# Tuning a helical minibinder against a bacterial nucleotidyltransferase domain

The starting design was a 90-residue minibinder that laid its first and fourth helices against a bacterial nucleotidyltransferase domain-containing protein. All structures and binding effects here were computed, and would need confirming by experiment.

Target: MAKRDAGYAMFRAKPGGLMTLEEKTALDELKRVLQERCGATSVVVYGSKARGDDSPDSDIDVMVVLEDYTPQIESAVDEAVYEINLAHDCLISVVIFGRQELEEGPLGESPLYKRILAEGVPV

Starting binder: MRERRERLILRLAERLGRDFLSSEAAAELVEAVEELLETGDVFKVFRPFSRLRREVRRSDSDYKRRERRRVFRQIFKALEKEQEDREKAR

Folding the sequences together gives this model.
Amino acid sequence: MAKRDAGYAMFRAKPGGLMTLEEKTALDELKRVLQERCGATSVVVYGSKARGDDSPDSDIDVMVVLEDYTPQIESAVDEAVYEINLAHDCLISVVIFGRQELEEGPLGESPLYKRILAEGVPV
Amino acid sequence: MRERRERLILRLAERLGRDFLSSEAAAELVEAVEELLETGDVFKVFRPFSRLRREVRRSDSDYKRRERRRVFRQIFKALEKEQEDREKAR
């Protein structure tokens, strides 16, 4: 039992909640790029893909938390998302927060952030 | 790649409408973007964009305004890339 990964097996058993291999590959690539180039501290799927009630043409809703939020980094995130969506024929839709504005500002109490905390699945 | 970008542009327009606009303005925006992609006629997006500017000015929070601007920017940048590719194909 020491080598069993129950989390992956349970995830794959959910009907309608499984992302395609291409979508998983796109999300893994996005996470890597955002962590390496944009200072992302959190990349989390939420919405219908996380709940498992998605339709075939549902967006993949993703929250990105950045260590430093600047217009330059914001633009770099959006460019990466565009390129990955095009390369993988995916519809990843990103909302962006700064870490400090979540920890120290009213956005940490927002309905959107609370929903993501309740249902989100880390990439 | 041209079909993928067109799909992405329409989805961005739908997201902008869903998250930030009234249902009527959203439908007008999506229809105008569809027609622009089909014909190349930039004047088709002018009217819904004027309505959209009014609704942007009525945004409540700085965060919501920031996110709406991000989606606007993404749509325009993708349209620009689509136009560049169509001109290269001539």
């Amino acid at each position: 039992m020491a080598k069993r990964d129950a989390g992956y097996a349970m995830f794959r058993a959910k009907p309608g909640g499984l992302m395609t291999l291409e979508e998983k590959t796109a999300l893994d690539e996005l996470k890597r790029v955002l962590q390496e180039r944009c200072g992302a501290t959190s990349v989390v799927v939420y919405g219908s893909k996380a709940r498992g009630d998605d339709s075939p043409d549902s967006d993949i809703d993703v929250m990105v938390v950045l260590e430093d939020y600047t217009p330059q980094i914001e633009s770099a995130v959006d460019e990466a998302v565009y390129e990955i969506n095009l390369a993988h024929d995916c519809l990843i839709s990103v909302v962006i927060f700064g870490r400090q504005e979540l920890e120290e500002g009213p956005l940490g109490e927002s309905p959107l952030y609370k929903r993501i905390l309740a249902e989100g699945v880390p990439v | 790649m041209r079909e993928r970008r067109e799909r992405l542009i329409l989805r961005l327009a739908e997201r902008l409408g869903r998250d930030f606009l009234s249902s009527e303005a959203a439908a007008e925006l999506v229809e105008a973007v569809e027609e622009l992609l089909e014909t190349g006629d930039v004047f088709k997006v002018f009217r819904p964009f004027s309505r959209l500017r009014r609704e942007v000015r009525r945004s409540d929070s700085d965060y919501k305004r920031r996110e709406r601007r991000r989606v606007f920017r993404q749509i325009f940048k993708a349209l620009e890339k689509e136009q560049e590719d169509r001109e290269k194909a001539r």

On helix 1, the binder's Arg7, Arg11 and Arg18 paired with target Asp89 and Asp59, while its Leu8 rested on target Tyr82 and Asn85. On helix 4, binder Tyr63, Arg66 and Arg70 reached the target strand around Val94 and Ile96. Each mutant was built on the best design so far, the reference, and compared with it.

## R66I/Q74N

The R66I/Q74N mutant was predicted to bind far less avidly than the reference. Binder Arg66 had hydrogen-bonded to target Tyr69 and the Ile96 backbone and formed a salt bridge with Glu101. Isoleucine, which can do none of that, found no lasting contact. The binder's shorter Asn74 also nearly lost touch with target Asp78, so either swap could have contributed.

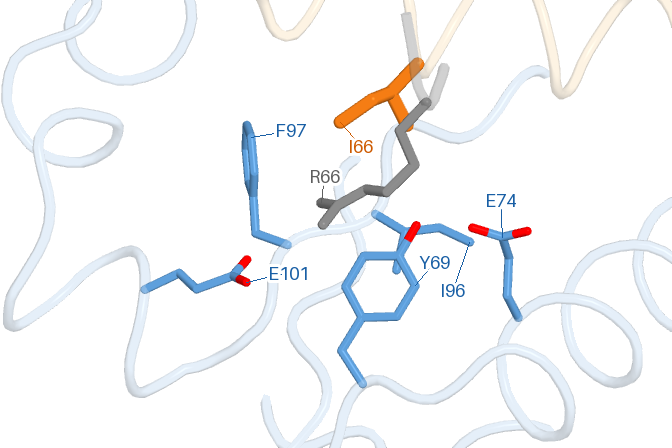
R66I near target Tyr69, Ile96 and Glu101, with the old side chain gray, the new one orange and target residues blue. Dashes in these pictures mark polar contacts in a single prediction; the text follows the consensus of the predictions, so the two can differ.

## R70K/A78D

Following R70K/A78D, predicted binding was sharply reduced, and the complex could not be modelled reliably. Binder Arg70 had bridged to target Asp78 and hydrogen-bonded to the Val94 backbone. Lysine kept its charge, whereas the aspartate at binder position 78 brought negative charge toward an acidic target helix. Repulsion was plausible but untested. The starting design stayed the reference.

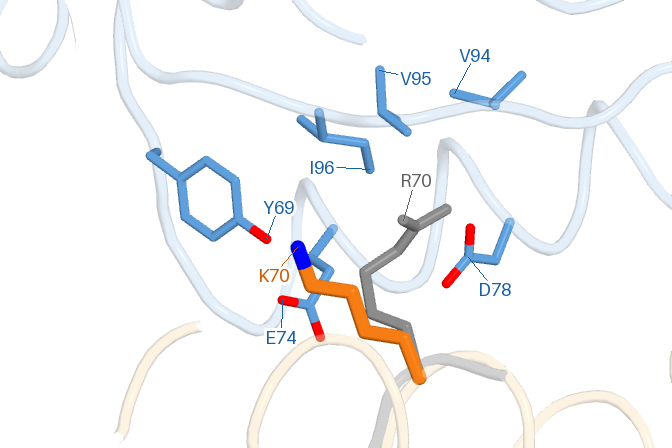
R70K, laid onto the earlier pose, with target Glu74, Asp78 and Val94.

## R11A/R66Y/E67V/A78G

Modelled binding after R11A/R66Y/E67V/A78G was much worse than that of the reference. Binder Ala11 still touched target Leu91 but gave up the arginine's links to Asp57 and Asp59. Binder Tyr66 traded a polar network for packing on target Val95, which the new Val67 only grazed. Glycine at binder position 78 may also have loosened helix 4.

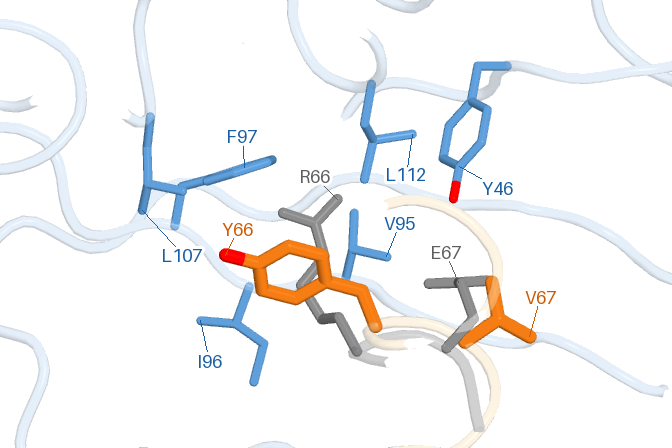
R66Y/E67V near target Val95, Ile96 and Phe97, with the old binder laid onto the new pose.

## R15K/L52A/Y63F/Q83H

For the R15K/L52A/Y63F/Q83H mutant, the predicted strength of binding grew, and it became the reference. Binder Phe63 lost the tyrosine's hydrogen bond to the target Ile96 backbone, but kept Phe97 and Leu107 and added Leu112. A ring without a hydroxyl may have suited that greasy patch better. Binder Lys15 stayed against target Ser93 without the arginine's hydrogen bonds, while Ala52 and His83 lay off the interface. No swap could be credited individually.

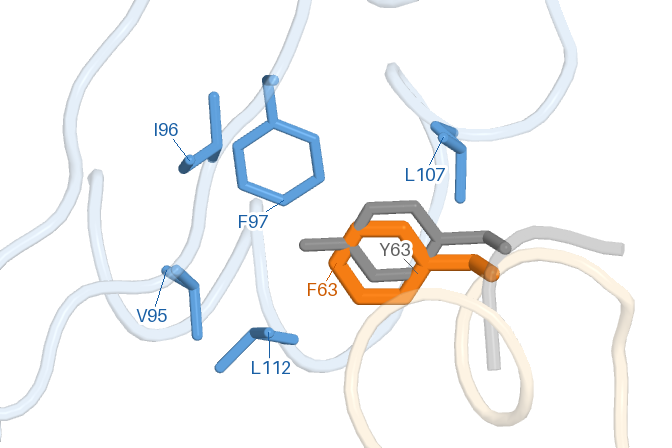
Y63F with target Ile96, Phe97, Leu107 and Leu112.

## R4W/R70V

Seemingly, the R4W/R70V mutant's computed affinity was lower than the reference's. Binder Trp4 still lay on target Asp89 but lacked the arginine's hydrogen bonds to the Leu86 and Ala87 backbone. Binder Val70 touched only target Val94, dropping the salt bridge to Asp78. New salt bridges from binder Lys15 to target Asp59 and Asp61 apparently did not compensate.

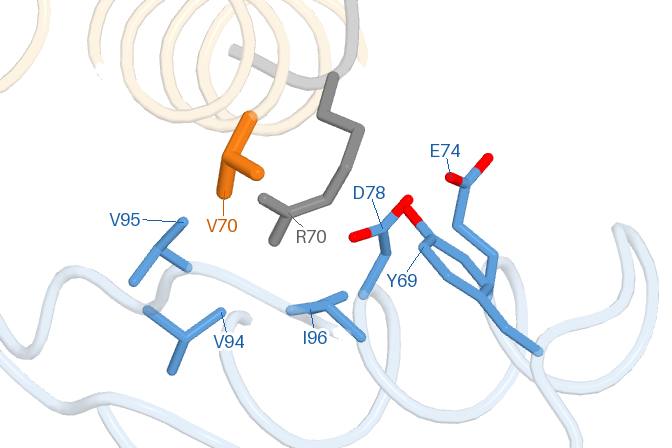
R70V with target Glu74, Asp78, Val94 and Ile96.

## L12I/R18Y

As a result of L12I/R18Y, much of the predicted affinity was lost, and no dependable binding arrangement emerged. In the reference, binder Leu12 sat against target Leu91 and binder Arg18 paired with target Asp59. Tyrosine removed that charge, and isoleucine, branched close to the backbone, may have fitted the helix less well. Both explanations remained guesses.

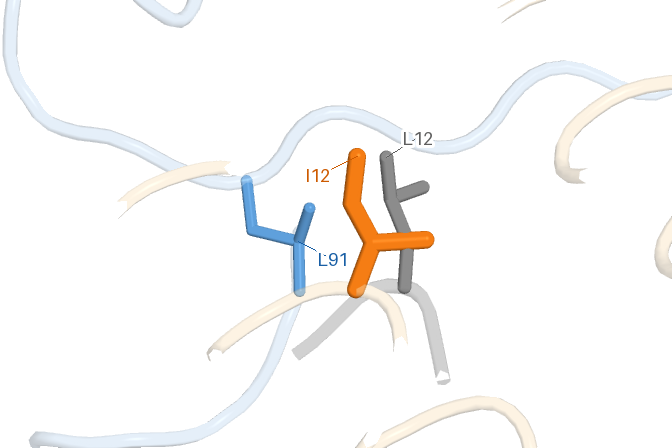
L12I beside target Leu91.

## K15P/F63I/R66N/K81M

The K15P/F63I/R66N/K81M mutant was expected to bind far less avidly than the reference, and its placement on the target was uncertain. Proline at binder position 15 probably disrupted helix 1. The mutant also lost the ring that met target Phe97 and the arginine that reached target Glu101. Binder Lys81 had only brushed target Tyr82, leaving little contact to lose there.

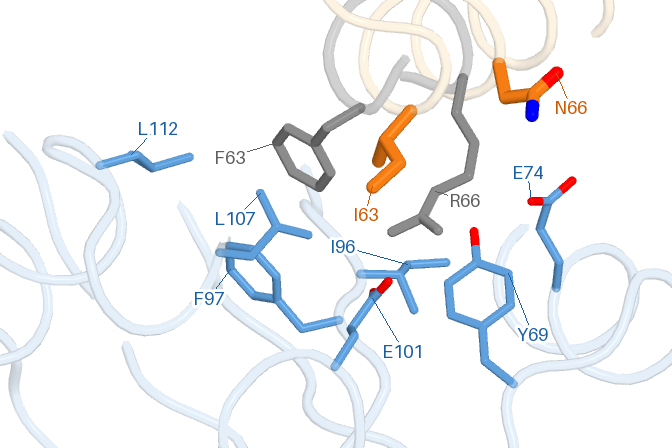
F63I/R66N, laid onto the earlier pose, with target Tyr69, Phe97, Glu101 and Leu112.

## R4K/R7K/R11K/R70Q

Following R4K/R7K/R11K/R70Q, predicted binding was essentially unaltered, and the reference stayed. Binder Lys4 lost the arginine's backbone hydrogen bonds, but Lys7 kept the salt bridge to target Asp89, and Lys11 switched to that same partner. Binder Gln70 still hydrogen-bonded to the target Val94 backbone while giving up Asp78. This suggested that helix 1 needed positive charge more than arginine itself.

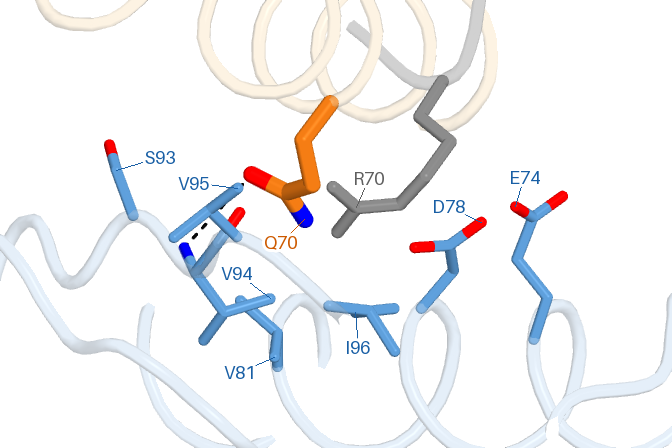
R70Q with target Glu74, Asp78 and Val94.

## F49L/E67L

Modelled binding after F49L/E67L was better than that of the reference, so both swaps were carried forward. Binder position 67 lay against target Val95 before and after, but leucine offered a nonpolar partner where glutamate had put a charge beside a hydrophobic strand. Binder Lys15 also gained a salt bridge to target Asp59. Position 49, on the binder's helix 3, had no persistent target contact either way, though an indirect effect remained possible.

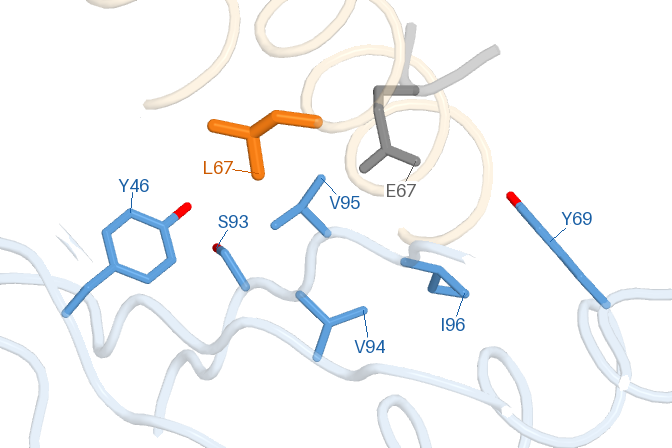
E67L with target Tyr46, Val94, Val95 and Ile96.

## M1W/K15H/D62E/R70G

For the M1W/K15H/D62E/R70G mutant, the predicted strength of binding shrank considerably. Binder His15 stayed beside target Asp59 but lost the salt bridge. Binder Gly70 shed the arginine's pairing with target Glu74 and Asp78, and may have made helix 4 floppier. Binder Trp1 added contact with target Ala87, while binder Glu62 touched target Leu107 as the aspartate had.

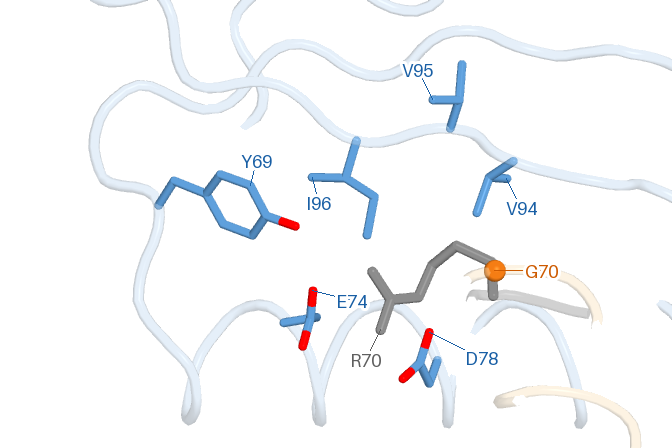
R70G with target Glu74, Asp78, Val94 and Ile96.

## L8F/R66I/R70L/R73F

The L8F/R66I/R70L/R73F mutant's computed affinity appeared far lower than the reference's. The new side chains all found surfaces: binder Phe8 spread onto target Leu86 and Leu91, Ile66 met target Val95, Leu70 met target Val81 and Val94, and Phe73 met target Asp78 and Glu79. However, the replaced arginines had paired with target Glu101, Glu74 and Asp78. Hydrophobic packing was probably a poor substitute on so acidic a face.

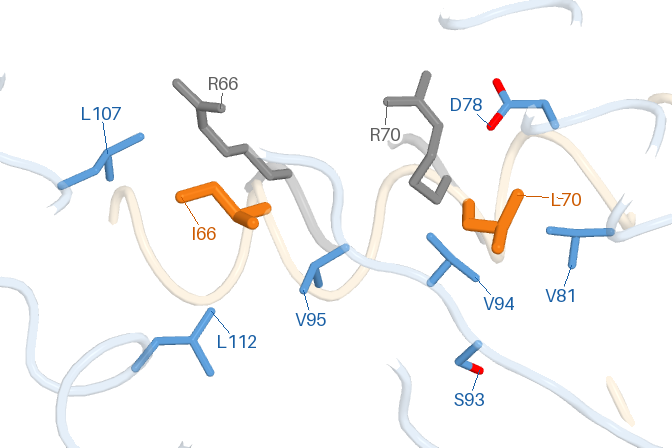
R70L/R66I with target Asp78, Val81, Val94 and Val95.

## R70A/Q74L

As a result of R70A/Q74L, predicted affinity was neither gained nor lost to any real degree, and the reference stayed. Binder Ala70 gave up the salt bridges to target Glu74 and Asp78, although binder Arg73 now touched that glutamate. Binder Leu74 kept the glutamine's packing on target Val81 and Tyr82 without its backbone hydrogen bonds. For all its contacts, the binder's Arg70 looked dispensable here.

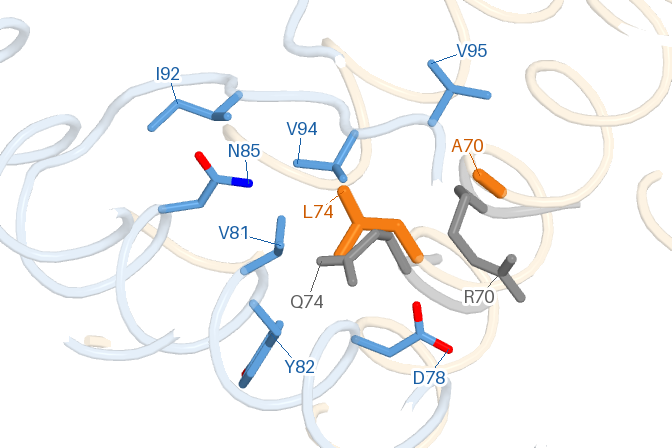
Q74L/R70A with target Asp78, Val81, Tyr82 and Val94.

## D60P/Q74L

The D60P/Q74L mutant was predicted to bind less avidly than the reference. Binder Leu74 again rested on target Val81 and Tyr82, and binder position 60 stayed off the interface. Since Q74L had been tolerated alongside R70A, the proline may have distorted the loop leading into helix 4. The contacts alone did not explain the drop.

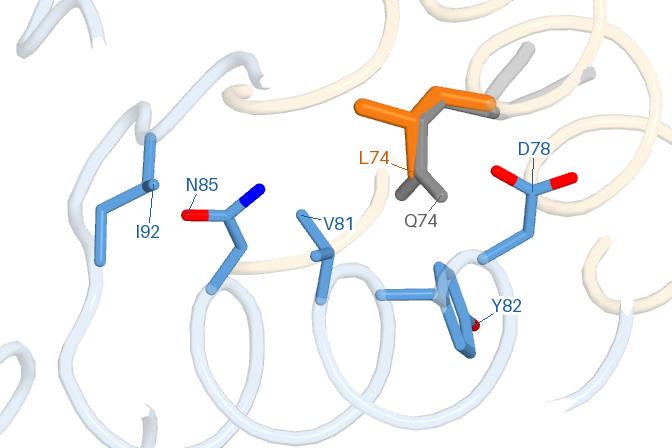
Q74L with target Asp78, Val81 and Tyr82.

## M1L/R70A/R73N/A78V

Following M1L/R70A/R73N/A78V, modelled binding was reduced. Binder Leu1 and Val78 kept their predecessors' contacts with target Leu86 and Tyr82, respectively. Binder Asn73 offered target Asp78 a hydrogen bond in place of a salt bridge. With binder Arg70 gone too, that aspartate had lost both charged partners, which might explain why this mutant fared worse than R70A/Q74L.

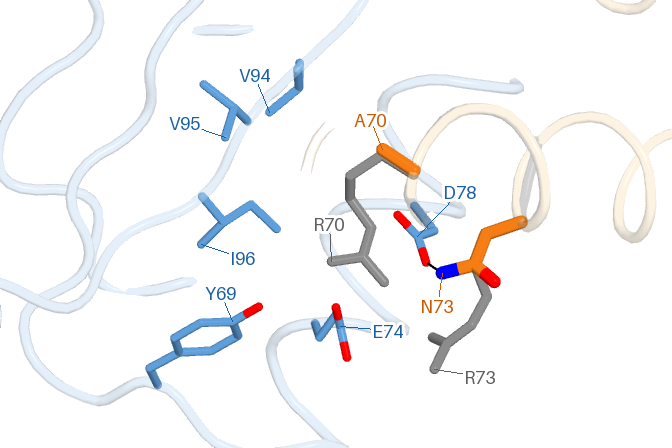
R70A/R73N with target Glu74, Asp78 and Val94.

## R11F/R70F/R73K/A78M

Predicted binding after R11F/R70F/R73K/A78M was far worse than that of the reference, and the binder docked differently. Its Phe11 moved from the target's Asp57 and Leu91 to Asp78, Glu79 and Tyr82, while its Phe70 landed on target Asp59, Leu91 and Ile92. Binder Lys73 and Met78 made no lasting contact. Losing charges on both helices may have removed what oriented the binder.

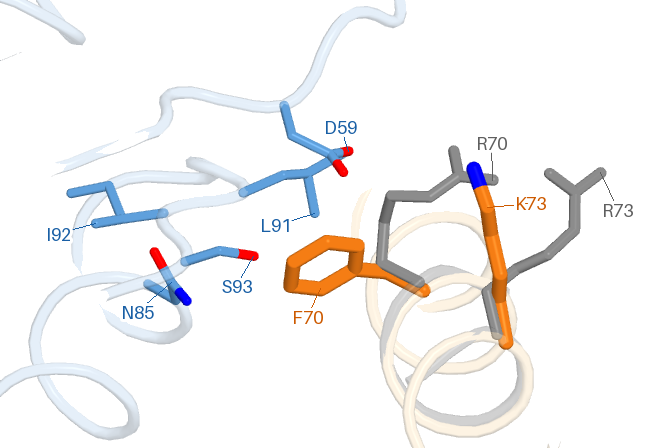
R70F/R73K near target Asp59, Leu91 and Ile92, with the old binder laid onto the new pose.

## R70A/K77L

For the R70A/K77L mutant, the predicted strength of binding persisted at about the same level, so the reference was kept. Binder Leu77 lost the lysine's salt bridge to target Glu79 but lay across Asp78, Glu79 and Tyr82. Binder Ala70 only grazed target Val94. Binder Arg73 remained and again reached target Glu74, perhaps covering for the missing arginine.

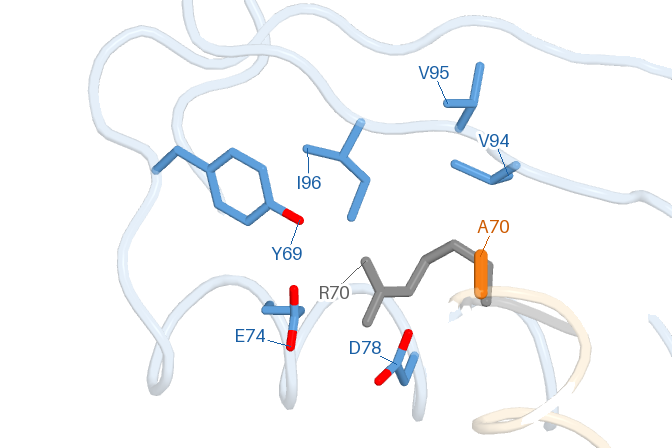
R70A with target Glu74, Asp78, Val94 and Ile96.

## F63L/R66F/R73L/K77L

The F63L/R66F/R73L/K77L mutant seemed to have lower computed affinity than the reference. Binder Phe63 had touched target Tyr46, Val95, Phe97, Leu112 and Ile116, whereas leucine reached only Leu112. Binder Phe66 kept target Phe97 but lost the polar links to Ile96 and Glu101. Binder Leu73 and Leu77 gave up salt bridges to target Asp78 and Glu79. As K77L had been tolerated before, the other swaps were likelier causes.

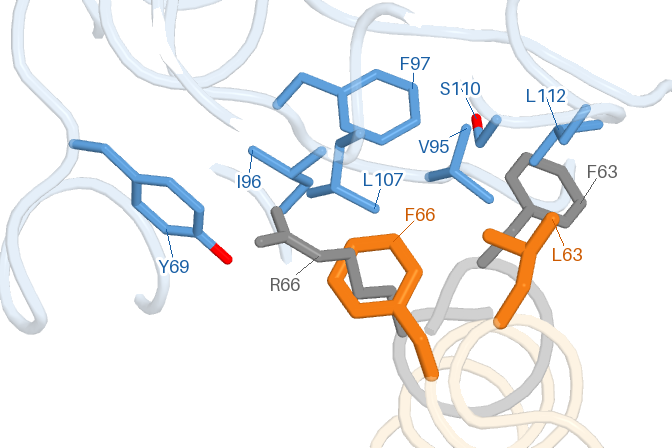
R66F/F63L with target Val95, Ile96, Phe97 and Leu112.

## R4F/K15T/L67V/R73L

As a result of R4F/K15T/L67V/R73L, a great deal of predicted affinity was lost, and the model gave no trustworthy complex. The swaps removed the side chains that had hydrogen-bonded to the target's Leu86 and Ala87 backbone and paired with its Asp59 and Asp78. They also shortened the binder's partner for target Val95. These losses may have added up.

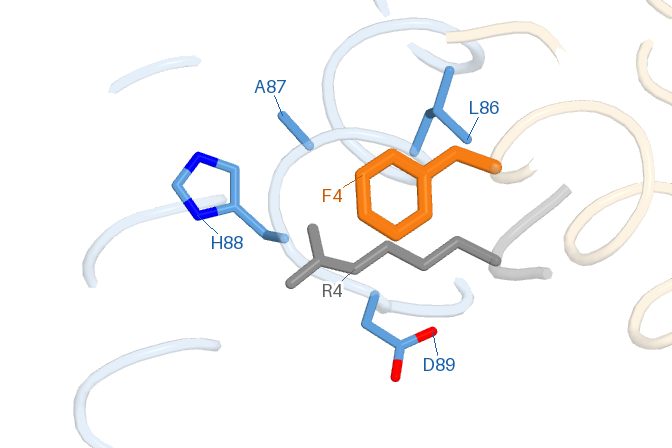
R4F with target Leu86, Ala87, His88 and Asp89.

## What this target wants from a binder

The best design overall was the F49L/E67L mutant, carrying R15K/F49L/L52A/Y63F/E67L/Q83H relative to the start. It was predicted to bind far better than the starting design, with a confidently modelled interface.

Final binder: MRERRERLILRLAEKLGRDFLSSEAAAELVEAVEELLETGDVFKVFRPLSRARREVRRSDSDFKRRLRRRVFRQIFKALEKEHEDREKAR

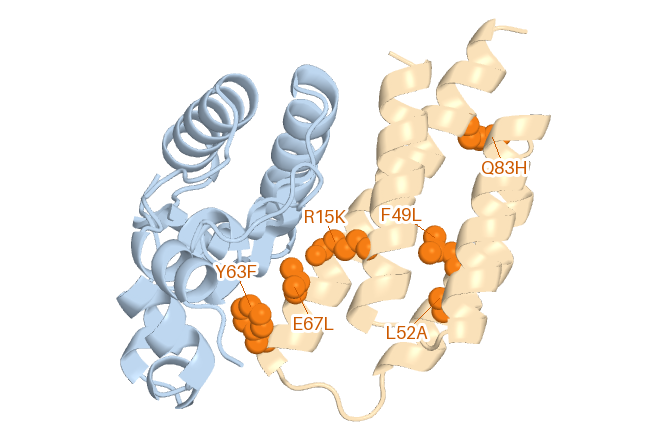
The final complex, with the target pale blue, the binder pale orange and side chains that differ from the start as orange spheres.

The predictions favored a compact hydrophobic core flanked by positive charge. In that core, binder Phe63 filled the target patch around Phe97 and Leu112, and binder Leu67 covered target Val95. Binder Leu8 and Leu12 added packing on target Tyr82 and Leu91, respectively.

Around it, the models favored basic residues at binder positions 4, 7, 11, 15 and 18, facing the target's acidic loops. On helix 4 they favored Arg66 for target Glu101 and the Ile96 backbone, and Arg73 for target Asp78. Every mutant that replaced either arginine fared worse, though always alongside other swaps. Binder position 70 accepted alanine or glutamine in mutants that kept Arg73, and positions 74 and 77 could take leucine, all without predicted gain.

The predictions argued against stripping several positive charges for hydrophobic bulk, shrinking the binder's Phe63 or Leu67, replacing its Ala78, or putting proline or glycine into its contact helices. Because the swaps came in groups, these were patterns across mutants, and no single residue's contribution was established.